# Side-chain edits in a minibinder against a HEPN domain protein

A tryptophan marks one end of the binding site on this HEPN domain-containing protein from an Acidobacteriota bacterium. Beyond it runs a mostly helical surface that mixes polar and aliphatic residues. All structures are modelled, and the effect of each edit is inferred from a computed assessment of the interface rather than measured.

Target: MQQLREHQRMQLESRPASSARPPLVASPAPRDVWWEHCRNNLGIARLLVHEGRPEALVATACWMAVESACRAALEQAGLPYAGDLEASLEQLAAPPDIWELQQLGRPARRLAGAERAVAWMASYLKRMAPDRTWGY

Starting binder, 83 residues: SEKVEEMVDLLVKALKSQLYKPKDPELIKKILDKLPGFTKEEAEEIRKRFLERIKEEGIEKEIPPSMVKNFIKFVDVLLEESN

The binder meets the target through helix 2, the loop before it, and helix 4. Each step edits the best design so far, called the parent, and is compared with it.

## The loops and the start of helix 2

Step 1, K61->E, leaves predicted affinity essentially unchanged, and the parent stays. Neither residue at this binder loop position holds a lasting contact with the target, which may be why reversing the charge matters so little.

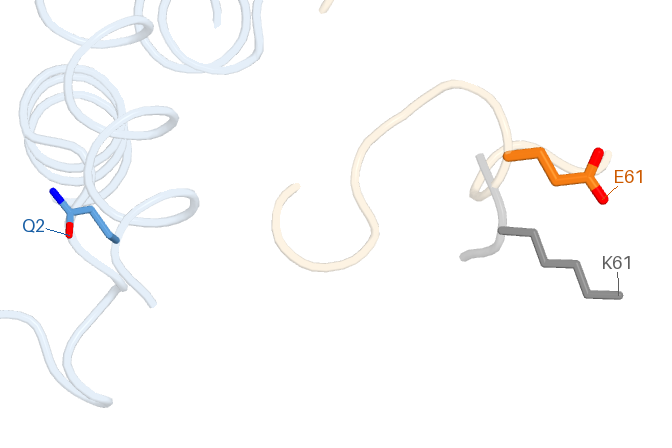
K61->E with target Q2, showing the old side chain in gray, the new one in orange and the target in blue. Only one of the repeated predictions is pictured each time, with dashes for its possible hydrogen bonds; the text goes by what most predictions agree on, which may be fewer bonds.

With Y20->N + D24->N in step 2, predicted affinity increases, and this design becomes the parent. Neither old residue engaged the target consistently. Now the backbone of binder N20 hydrogen-bonds to target N40, and N24, in helix 2, rests against the same residue. The pose shifts: binder S17 gains a backbone hydrogen bond to N40, binder P25 meets target G43, and binder L32 leaves target L48. Polar groups gathering around the N40 amide could explain the gain, though neither edit can be credited alone.

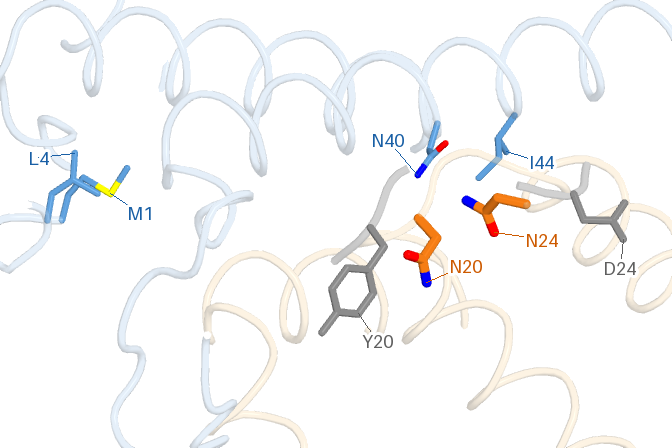
Y20->N + D24->N with target M1, L4, N40 and I44.

## Helix 4 and the loop facing target H37

Step 3, N70->G + K73->R, performs on a par with the parent in silico and is not kept. In helix 4, N70 lies against target W63 and M64 and hydrogen-bonds to target E67, whereas glycine only grazes M64. Position 73 trades a faint touch on target W63 for one on T60. The N70 contacts appear dispensable, at least alongside R73.

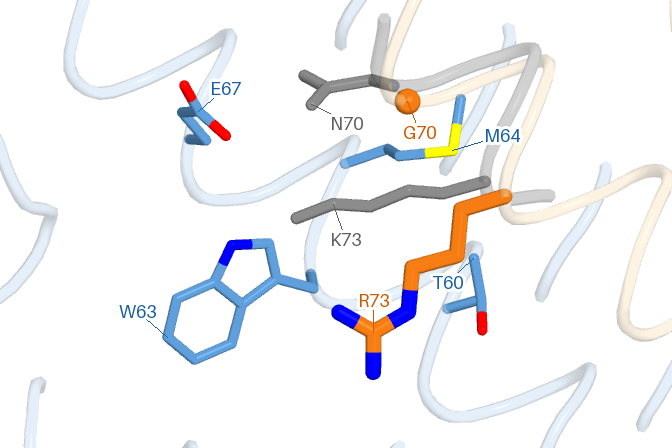
N70->G + K73->R with target T60, W63, M64 and E67.

The model rates Q18->R + S66->K, step 4, less likely to bind, so both edits are dropped. Binder R18 keeps the glutamine's packing and hydrogen bond with target H37 but loses its backbone bonds to H37 and N40. The S17 bond to N40 also goes. In helix 4, S66 only brushed target W34 and R71; lysine leans on W34 and forms a salt bridge with E67, but brings positive charge close to R71. Either that repulsion or the loosened loop could be responsible.

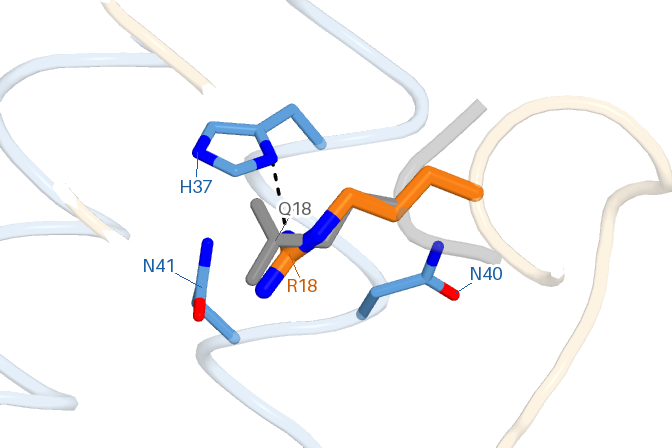
Q18->R with target H37, N40 and N41.

Step 5, L19->F, underperforms in silico and is discarded. The ring makes fuller contact with target V33 than the leucine did, while binder S17 loses its backbone bond to target N40. The added bulk may unsettle the loop.

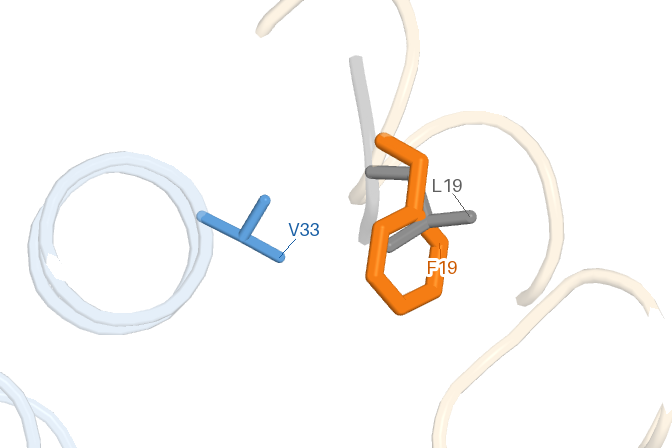
L19->F with target V33.

## The end of helix 4 and the loop facing target R39

Predicted affinity decreases sharply with E81->R in step 6, and the parent stands. Binder E81 sits against target P54 and L57, but the arginine variant yields no reliable bound structure. A long, positive side chain may be unwelcome so near target R53, although this is conjecture.

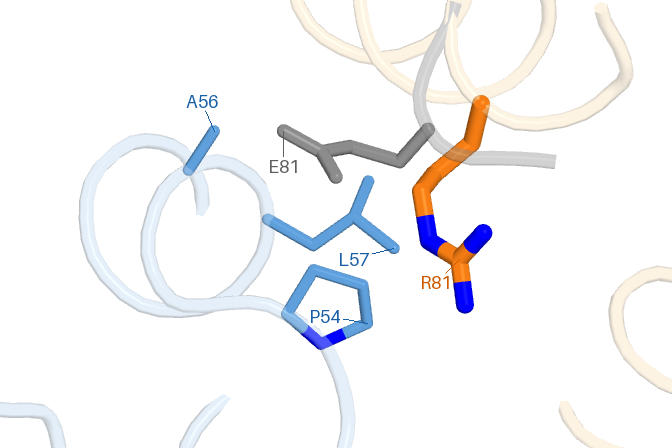
E81->R with target P54, A56 and L57.

Step 7, K21->F, outperforms the parent in silico and replaces it. The loop lysine only skimmed target N40, whereas phenylalanine lies across R39, N40 and G43. Binder L19 and P64 pick up target V33, although the S17 bond to N40 is lost and binder D33 approaches the like-charged target E51. An uncharged, nonpolar side chain plausibly settles beside R39 more readily than a positive one.

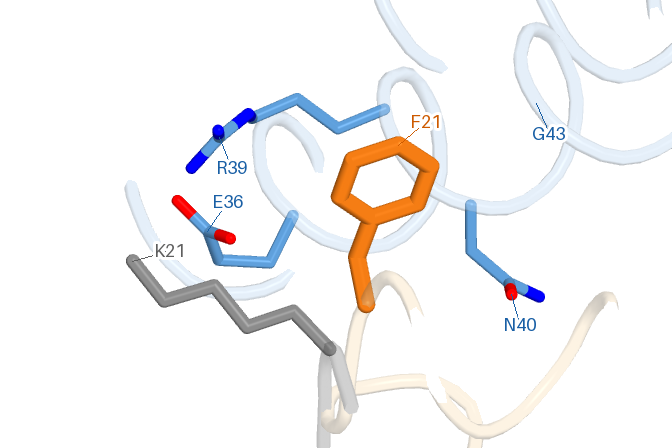
K21->F with target E36, R39, N40 and G43.

L78->M, step 8, is more likely to bind, by the model, and is carried forward. Both residues at this helix 4 position touch target L57. Elsewhere, binder Q18 loses its hydrogen bond to target H37 and binder P64 leaves V33. Flexible methionine may fit L57 better, but the contacts do not explain the gain.

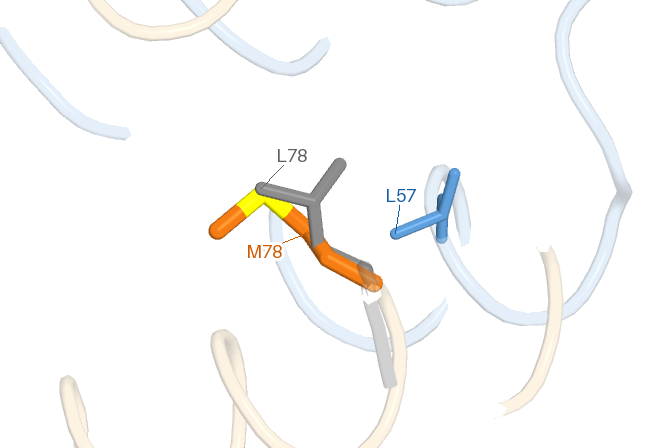
L78->M with target L57.

In step 9, E81->T makes no clear difference to predicted affinity and is not adopted. Threonine keeps target P54 but gives up the glutamate's contacts with A56 and L57. Neither that reach nor the negative charge seems essential.

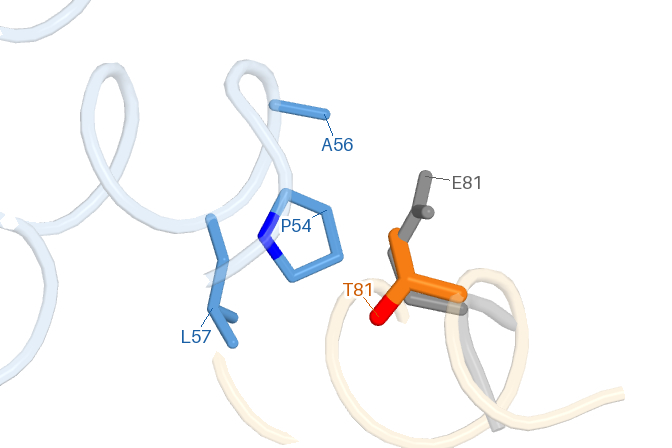
E81->T with target P54, A56 and L57.

Step 10, F21->V, roughly matches the parent in silico, so phenylalanine stays. Valine meets target R39 and N40 as the ring does, and binder Q18 regains its hydrogen bond to target H37. An aromatic ring is apparently unnecessary here.

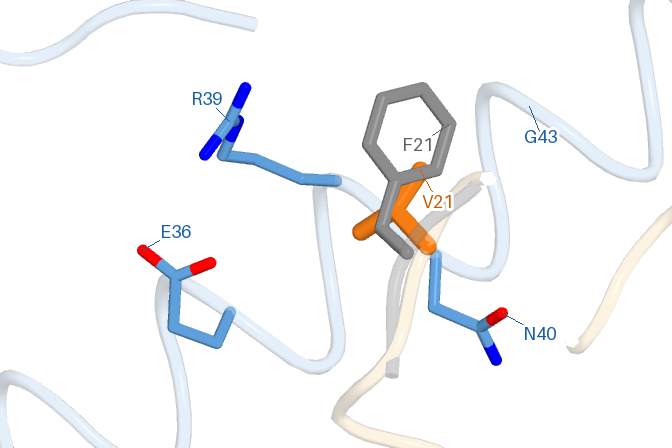
F21->V with target E36, R39, N40 and G43.

## Around target W34 and the aliphatic patch

I54->V + S66->A, step 11, is about as likely to bind as the parent, by the model, and is set aside. Position 54, in binder helix 3, has no persistent target contact with either residue. Alanine rests on target W34 just as S66 does in this parent, suggesting that the hydroxyl adds little. The Q18 bond to target H37 reappears, and binder F21 reaches target G43.

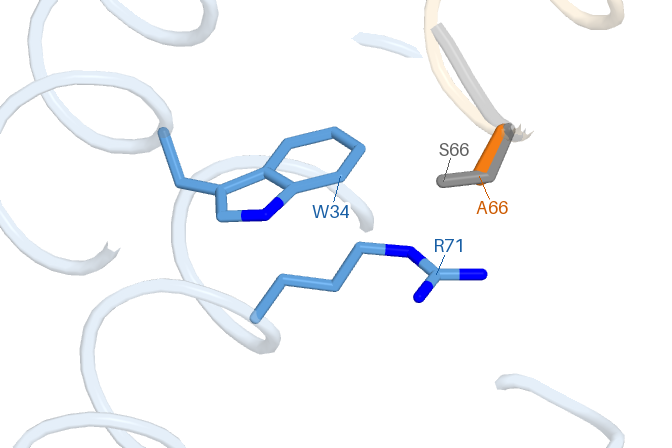
S66->A with target W34 and R71.

Step 12, F74->I, underperforms by a wide margin in silico and is rejected. From helix 4, the phenylalanine spans a largely nonpolar patch of target I44, L48, L57, T60, A61 and M64. With isoleucine, the model cannot place the binder with confidence. A shorter, branched side chain probably cannot fill the space the flat ring occupies.

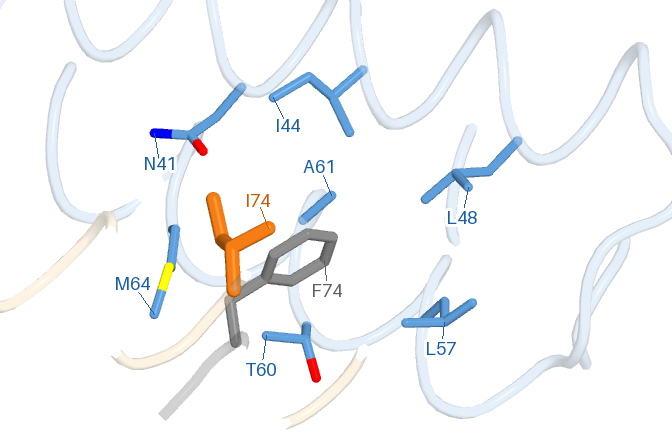
F74->I with target N41, I44, L48, L57, T60, A61 and M64.

For Q18->Y + M78->V in step 13, predicted affinity decreases steeply, and the parent is retained. Tyrosine still lies against target H37, but a hydrogen bond to N41 replaces the backbone bond to N40. The shorter valine still touches target L57. In helix 2, P25 loses target I44, and the like-charge approaches of binder K29 to target R53 and binder D33 to target E51 disappear. That helix may be seated differently, and the loss cannot be assigned to either edit.

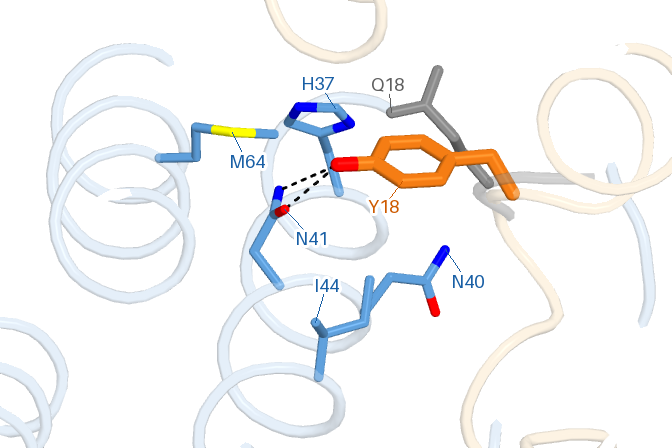
Q18->Y with target H37, N40, N41, I44 and M64.

Step 14, F74->Y, is less likely to bind, by the model, and is not kept. Tyrosine retains target I44, L57, T60 and M64 but loses L48 and A61, and the return of the Q18 bond to H37 does not compensate. The hydroxyl probably fits this nonpolar patch poorly.

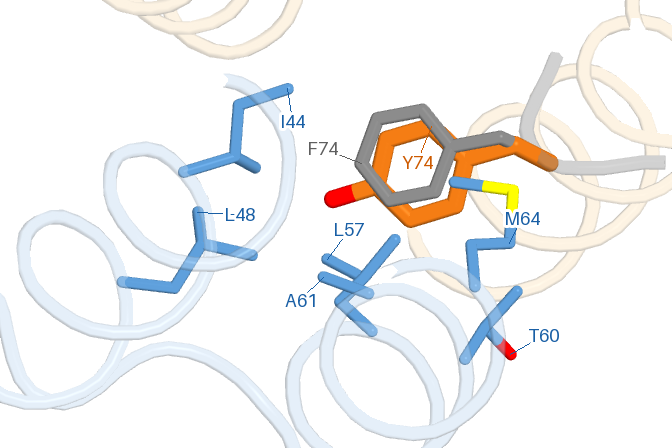
F74->Y with target I44, L48, L57, T60, A61 and M64.

## The target helix from R39 to E51

Predicted affinity holds about level with F21->Y in step 15, leaving the parent in place. Tyrosine keeps target R39 and N40 and adds G43. This more polar surface seems to accommodate the hydroxyl that position 74 does not.

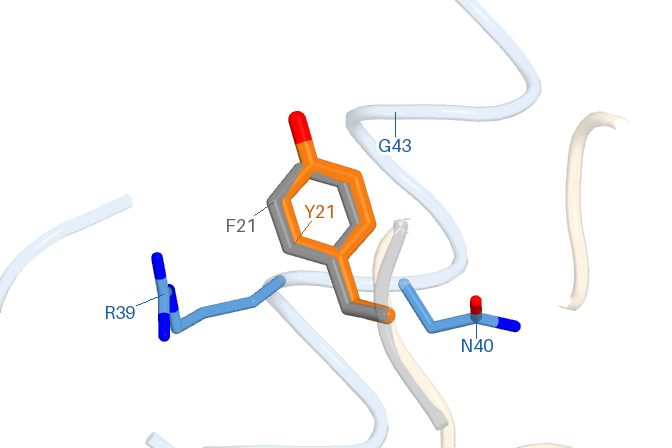
F21->Y with target R39, N40 and G43.

Step 16, K29->N + F74->L, underperforms in silico and is not adopted. In helix 2, N29 keeps the lysine's contacts with target L47 and E51. It gives up the salt bridge to E51 but replaces the like-charge approach to R53 with a hydrogen bond. L74 reaches only T60 and M64 of the aliphatic patch. Binder N24 also lets go of target N40, and binder D33 moves away from E51. An underfilled patch would agree with step 12, but the K29 edit may contribute.

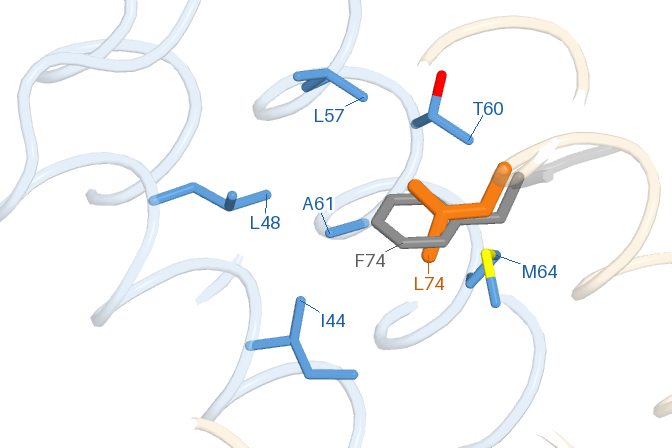
F74->L with target I44, L48, L57, T60, A61 and M64.

## The resulting design

The best design comes from step 8 and carries Y20->N + K21->F + D24->N + L78->M. Its interface is modelled with confidence, and it far outperforms the starting binder in silico.

Final binder: SEKVEEMVDLLVKALKSQLNFPKNPELIKKILDKLPGFTKEEAEEIRKRFLERIKEEGIEKEIPPSMVKNFIKFVDVMLEESN

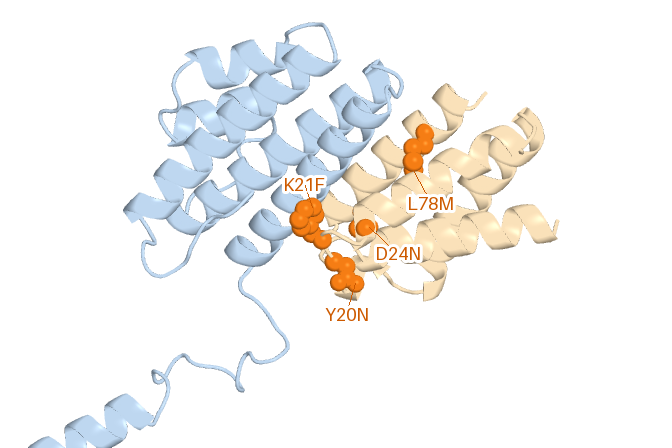
The final complex, with the target in pale blue, the binder in pale orange and the side chains that differ from the start as orange spheres.

## What the target asks of a binder

The predictions favor phenylalanine at binder position 74, covering the patch around target I44, L57 and M64; smaller aliphatic residues and tyrosine appear only in poorer designs. Beside it, methionine is preferred to leucine at 78, against target L57. Around target N40, they favor the asparagine pair at 20 and 24, with Q18 supplying a backbone hydrogen bond. Position 21, beside target R39, suits an uncharged residue, whether phenylalanine, valine or tyrosine. Position 66 accepts serine or alanine against target W34, and 81 accepts glutamate or threonine against target P54.

The predictions disfavor arginine at 81 and phenylalanine at 19. Arginine or tyrosine at 18, lysine at 66, valine at 78 and asparagine at 29 also warrant caution, although each is tested only alongside another edit.